# Mutating a minibinder against a Rhodobacter L,D-TPase domain protein

The target is an L,D-TPase catalytic domain-containing protein from an unclassified Rhodobacter.

Target sequence: MTVMRLTTWLMSVVLVVGLTGCLDWASETDRGDPITSVEVFKKNRKMRLMAGTKVVREFEIALGFSPRGHKAVEGDGRTPEGRYYITHRQPLSRFHLSLGISYPNAKDKAVARAMGKDPGGEIFIHGRNKYRSKNYGDWTEGCIAVTDRDMDYIFVAVTPKTPIIIHP

Starting binder: DEDDALDAMYFTLAAMYEFFKENGLSADAMREALTRALLEYFRRSPTSRRHRLVLAAIVKAIVEEYREYRRRRRRQ

Structure prediction before any mutation:
Amino acid sequence: MTVMRLTTWLMSVVLVVGLTGCLDWASETDRGDPITSVEVFKKNRKMRLMAGTKVVREFEIALGFSPRGHKAVEGDGRTPEGRYYITHRQPLSRFHLSLGISYPNAKDKAVARAMGKDPGGEIFIHGRNKYRSKNYGDWTEGCIAVTDRDMDYIFVAVTPKTPIIIHP
Amino acid sequence: DEDDALDAMYFTLAAMYEFFKENGLSADAMREALTRALLEYFRRSPTSRRHRLVLAAIVKAIVEEYREYRRRRRRQ
């Protein structure tokens, strides 16, 4: 009994290792080449996952409630513009799943400091949480929102340190 | 449907995280428990490849977050 349970437990551990390998493979090769950058087009409300210059997937997005212009201060409701990177995966998010964006950068901080203001932070790509599916248009405080289903794909496909370029 | 099942499993994983955190259990114990729960879920429920991949990514990310949480507390 005890020996059989231990053997079964060891077999379970082996399966876990194999499953972990599949995760690494999926993040690298699920659609062929790995994602090398994210391109956001605020004017068109589109986000593209890129493998080099190739568009792998395109998504509809929502922006902050003041969607025009670069974010300058906490609370302005604007979505950042410029070059950033994905900082981390956040699996325990009130908006389903999230990926952190490296706003504010040094330039953002300097601009806000010159105004005597806080640049803000906590800018993410995130889902909607289906319990809040009533949100319409540009509804965030500056984050980039997608559907929960689209976020499932993005969360797997995009790894930390991936560049994200946010165009006006 | 399958999206509802994904949400239910996500909630379960989140609750297990909070249980381990509240009881000061090790990150290795969390990894093993979350992994076993996920494998049992896959065994009992037909799930698409996409949903299996996202749930596995969630477990990996939760364990990484908990390891960092434990590291910070250990240094104090």

All structures and outcomes here are computed predictions, not laboratory measurements.

## Y10R+R50F+A56P

Binder Y10, in helix 1, hydrogen-bonds to the backbone of target P91, S93 and H96. In helix 3, R50 sits near the like-charged target R57 and R149, while A56 has no lasting contact. What happens when all three change?

Result: The mutant is predicted to impair binding severely, and it cannot be placed reliably on the target. A helix-breaking proline is a plausible culprit, though its effect is not isolated.

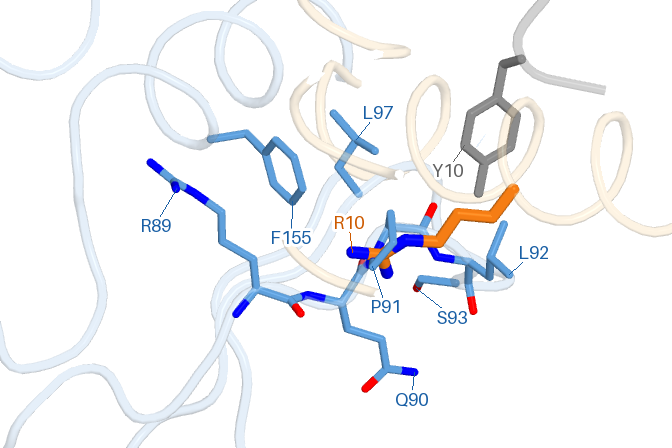
Y10R overlaid on the earlier pose near target P91, S93 and L97, with the old side chain gray, the new one orange and target residues blue. Only one of the repeated predictions is pictured each time, with dashes for its possible hydrogen bonds; the text goes by what most predictions agree on, which may be fewer bonds.

## D28A+K60D

Neither D28 in binder helix 2 nor K60 in helix 3 consistently touches the target. Does removing one charge and reversing the other matter?

Result: Predicted binding is about the same. The binder moves, but neither new residue engages the target, which suggests these charges matter little.

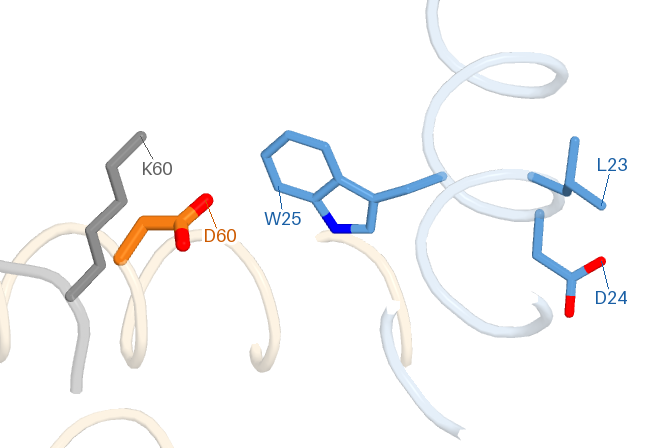
K60D with target L23, D24 and W25.

## A57V

A57, in binder helix 3, rests against target F155. How does a larger, branched side chain fare?

Result: Predicted binding is essentially unchanged, so the mutation is not kept. Valine reaches target R89, F155 and V156. As the binder resettles, its M16 meets target L10 but its Y10 stops leaning on target P91, so gains and losses may cancel.

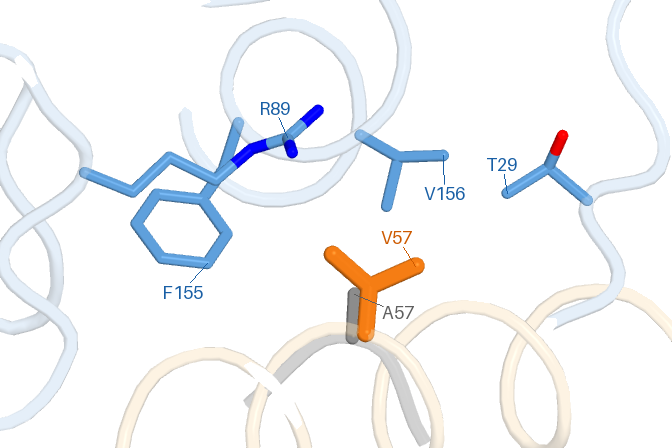
A57V near target R89, F155 and V156, with the old binder overlaid on the new pose.

## E65I

Farther along helix 3, binder E65 only grazes target P91. What does a nonpolar isoleucine do here?

Result: It is predicted to diminish binding greatly, leaving no trustworthy bound structure. Isoleucine branches right beside the backbone, and that shape may fit this spot poorly.

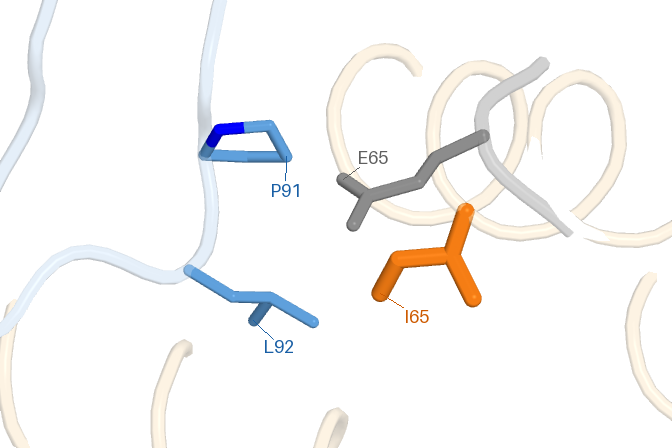
E65I overlaid on the earlier pose beside target P91 and L92.

## L6I+L39K+R49F

Binder L6 (helix 1) brushes target D152, L39 (helix 2) brushes target S12, and R49 (helix 3) lies against target W25. What comes of one mutation in each helix?

Result: The combination is predicted to impair binding. The binder's placement becomes uncertain, so contacts cannot reveal which mutation is responsible.

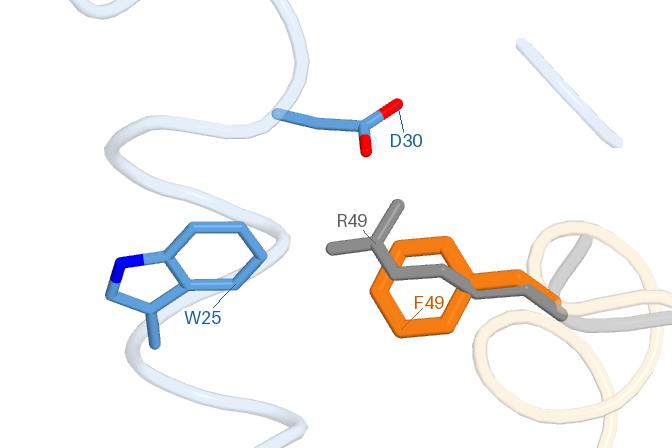
R49F overlaid on the earlier pose near target W25 and D30.

## V54L

V54, in binder helix 3, touches D152 and V156 on a target helix. Does one more carbon make a difference?

Result: V54L is predicted to boost binding, and this mutant replaces the starting design as the current lead. Leucine keeps the same partners, perhaps filling the space better while also favoring the helix. In the adjusted pose, binder L53 meets target D30, and binder Y10 loses its hydrogen bond to target S93.

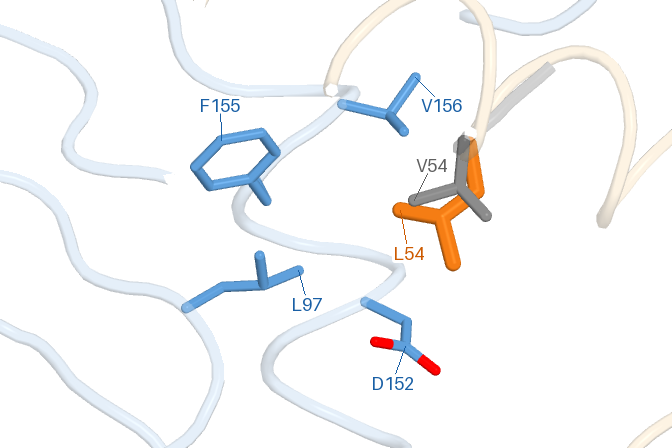
V54L among target L97, D152, F155 and V156.

## Y10W+F42D

In the current lead, Y10 hydrogen-bonds to the backbone of target P91 and H96 and leans on target L92. Binder F42, in helix 2, has no regular target partner. How do tryptophan and aspartate compare?

Result: They are predicted to diminish binding sharply, with no dependable docking. Tryptophan lacks tyrosine's hydroxyl, and aspartate could destabilize the binder's fold. Either might explain the loss.

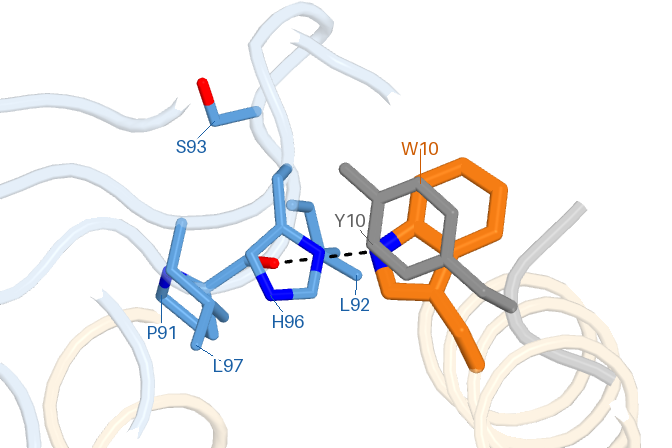
Y10W beside target P91, L92 and H96.

## F42L+L54F

Binder F42 lies outside the interface, while L54 contacts target D152 and V156. What if the two trade side chains?

Result: The swap is predicted to impair binding heavily, and no clear binding mode emerges. A rigid ring may be too bulky for a site that accepts valine and leucine, although F42L could also contribute.

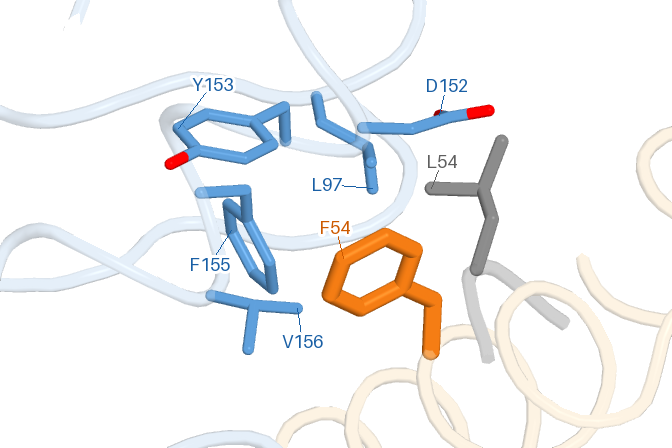
L54F among target D152, Y153, F155 and V156.

## D7F

D7, in binder helix 1, forms a salt bridge with K130 on a target loop. What is the effect of an aromatic ring in its place?

Result: D7F is predicted to diminish binding. The ring finds target Y131, and as the binder moves, its L39 gains target V13 while its L53 loses target D30. The new nonpolar contacts apparently do not repay the lost charge pair.

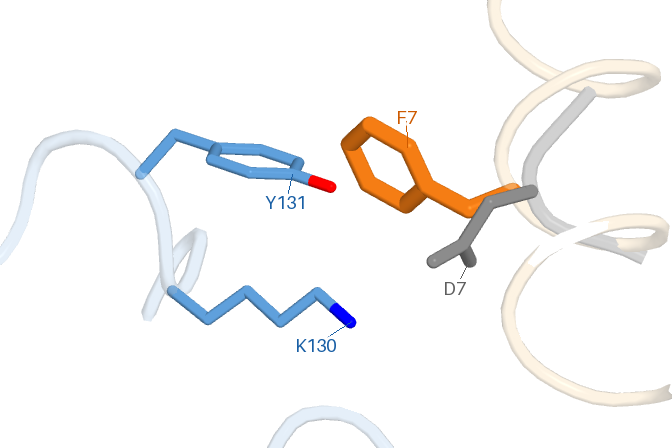
D7F with target K130 and Y131.

## Y10R+P46N

Binder Y10 holds the backbone of target P91 and H96 and touches target L92. P46 sits in a binder loop without a stable target contact. How does arginine at position 10 fare in this pairing?

Result: The pair is predicted to improve binding, and both mutations join V54L in the current lead. R10 keeps the backbone bonds, adds a hydrogen bond to target H96 and lies along target L97, though binder L53 parts from target D30. Arginine's long reach and hydrogen-bond donors plausibly suit this loop, but P46N may share the credit. The earlier loss with Y10R may therefore have come from its companions.

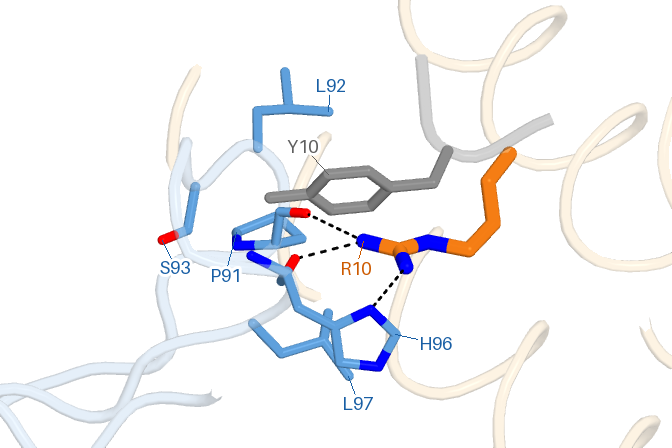
Y10R beside target P91, H96 and L97.

## L39Y+R50V

In the current lead, neither L39 in helix 2 nor R50 in helix 3 stays in touch with the target. What follows from replacing both?

Result: This mutant is predicted to impair binding severely. Neither new side chain engages the target, but the binder repositions and its R10 loses the backbone bond to target P91. The effect seems indirect, perhaps arising from altered helix stability or packing.

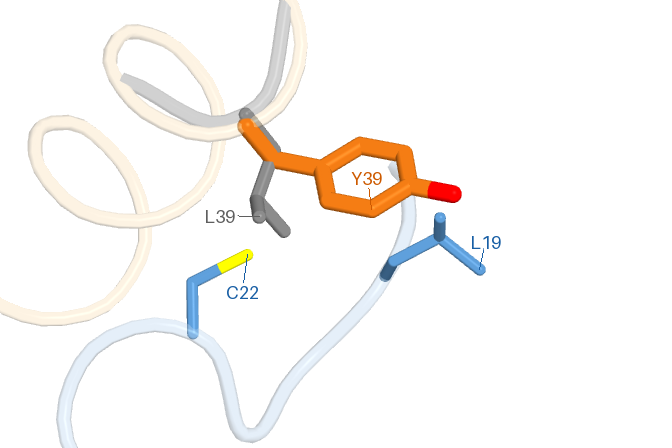
L39Y near target L19 and C22, with the old binder overlaid on the new pose.

## E65M+R75A

Binder E65 still just skims target P91, and R75, near the end of helix 3, has no persistent contact. What do two uncharged replacements bring?

Result: They are predicted to boost binding, and both enter the current lead. M65 settles against target P91 and L92, and a change in pose brings binder A61 onto target F155. Flexible methionine may adapt to this nonpolar patch in a way isoleucine cannot, though R75A's share is unknown.

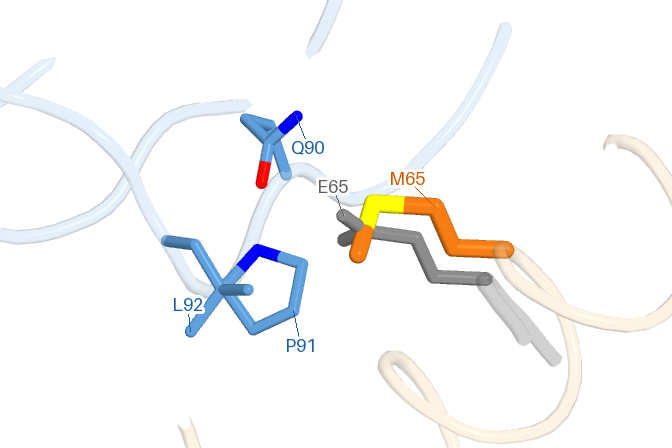
E65M beside target Q90, P91 and L92.

## L39A+A56E+A57V

Binder L39 has no consistent target partner. In helix 3, A56 now touches target C22 and A26, and A57 touches target F155. How do these three mutations behave together?

Result: The trio is predicted to improve binding and is carried into the current lead. V57 spans target R89, F155 and V156, while E56 gives up alanine's contacts and A39 makes none that last. Target F155 now meets binder I58 instead of A61. Fuller packing may help, but A57V alone makes no clear difference in the starting design, so the gain cannot be assigned to it.

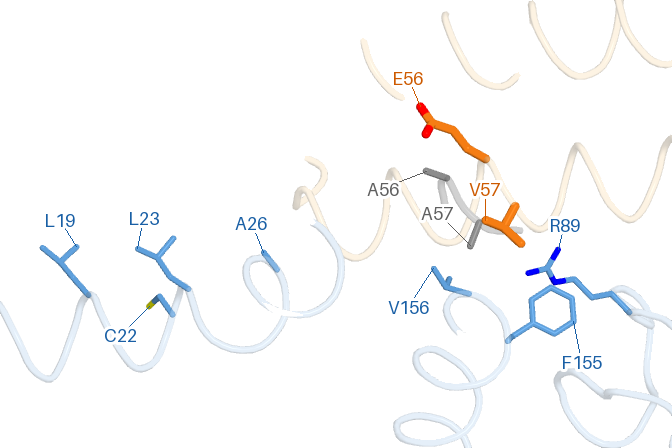
A57V and A56E with target C22, A26, R89, F155 and V156.

## Y17K+M65L

Binder Y17, in helix 1, rests on target L92, and binder M65 covers target P91 and L92. What happens with lysine and leucine there?

Result: The two are predicted to diminish binding drastically, and the bound arrangement becomes unreliable. Both alter the nonpolar cover around target L92, one in charge and one in shape, so either could be the cause.

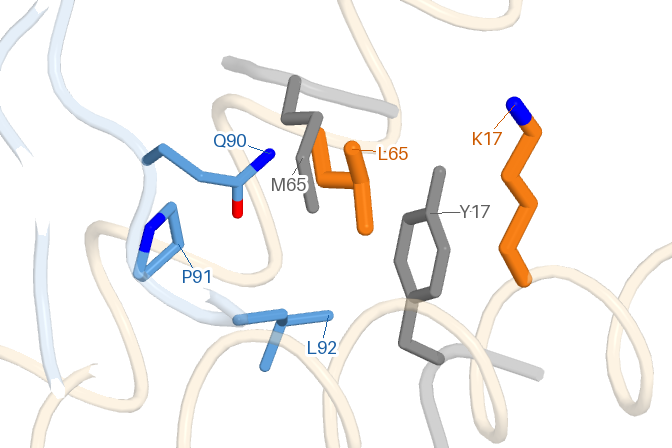
M65L and Y17K overlaid on the earlier pose near target Q90, P91 and L92.

## D4E+A33E

Binder D4, in helix 1, pairs with target K130 in the starting design but has no firm contact in the current lead. Neither does A33 in helix 2. Do glutamates change anything?

Result: Predicted binding holds roughly steady, and the current lead stays. Neither glutamate finds a target partner, which probably explains the indifference.

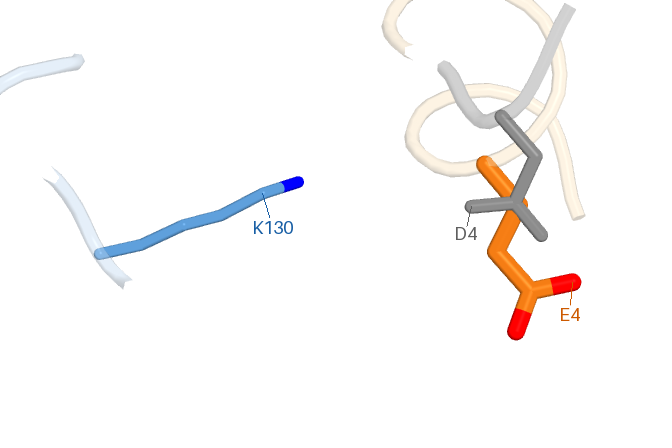
D4E with target K130.

## R50Y+I58L

In binder helix 3, R50 lies near the like-charged target R149, and I58 nestles against target L97 and F155. What comes of removing the charge and moving the branch point?

Result: These mutations are predicted to impair binding greatly, leaving the binder's position in doubt. The target patch may need isoleucine's shape, or R50 may have a role its contacts do not show.

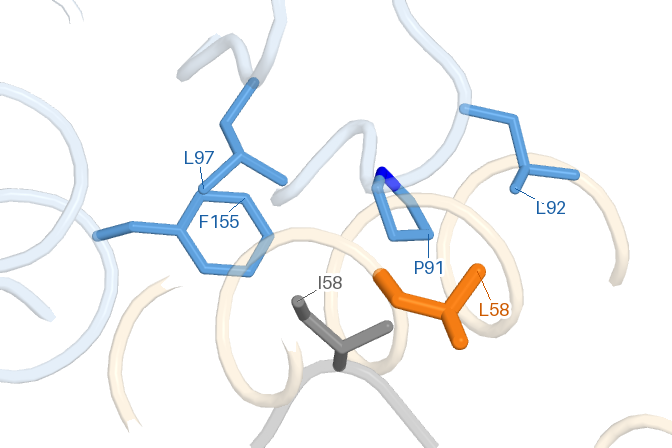
I58L overlaid on the earlier pose among target P91, L92, L97 and F155.

## Y17M+R50A

Binder Y17 contacts target L92, and binder R50 remains close to target R149. How do methionine and alanine serve in their places?

Result: The mutant is predicted to diminish binding steeply, with no credible docked structure. Methionine may be a poor substitute for tyrosine's flat ring, but its effect cannot be separated from that of R50A.

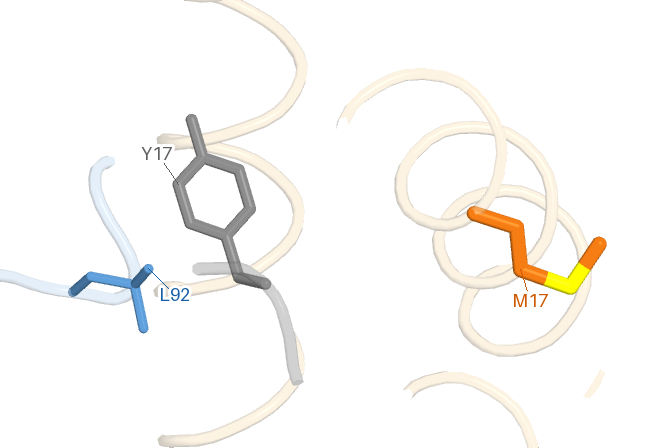
Y17M overlaid on the earlier pose beside target L92.

## V54L+Y10R+P46N+E65M+R75A+L39A+A56E+A57V

The best design overall carries these eight mutations. Together they are predicted to improve binding greatly over the start, with a confidently modelled interface.

Final binder: DEDDALDAMRFTLAAMYEFFKENGLSADAMREALTRALAEYFRRSNTSRRHRLLLEVIVKAIVEMYREYRRRRRAQ

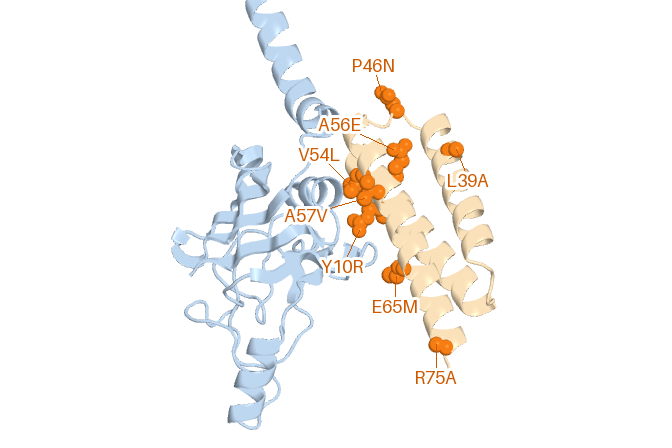
The whole final complex, with the target pale blue, the binder pale orange and side chains that differ from the start as orange spheres.

## What this target wants from a binder

The predictions favor a nonpolar face on binder helix 3. L54, V57 and I58 cover the target surface formed by R89, L97, D152, F155 and V156. Binder A61, I62 and M65, joined by Y17 from helix 1, surround target P91 and L92. Shape appears to matter: leucine beats valine at position 54, the only gain traced to a single mutation, while mutants carrying F54, L58, I65 or L65 fare far worse. Of those four, only I65 is tested alone.

On helix 1, the predictions favor polar anchors: an acidic D7 facing target K130, and a long hydrogen-bond donor such as R10 reaching the target loop at H96.

They argue against trading that salt bridge for an aromatic contact and, more tentatively, against putting proline in helix 3 or replacing binder Y17, F42 or R50. Despite its like-charged neighbor, every mutant that removes R50 is predicted to bind far more weakly, although each also carries another mutation.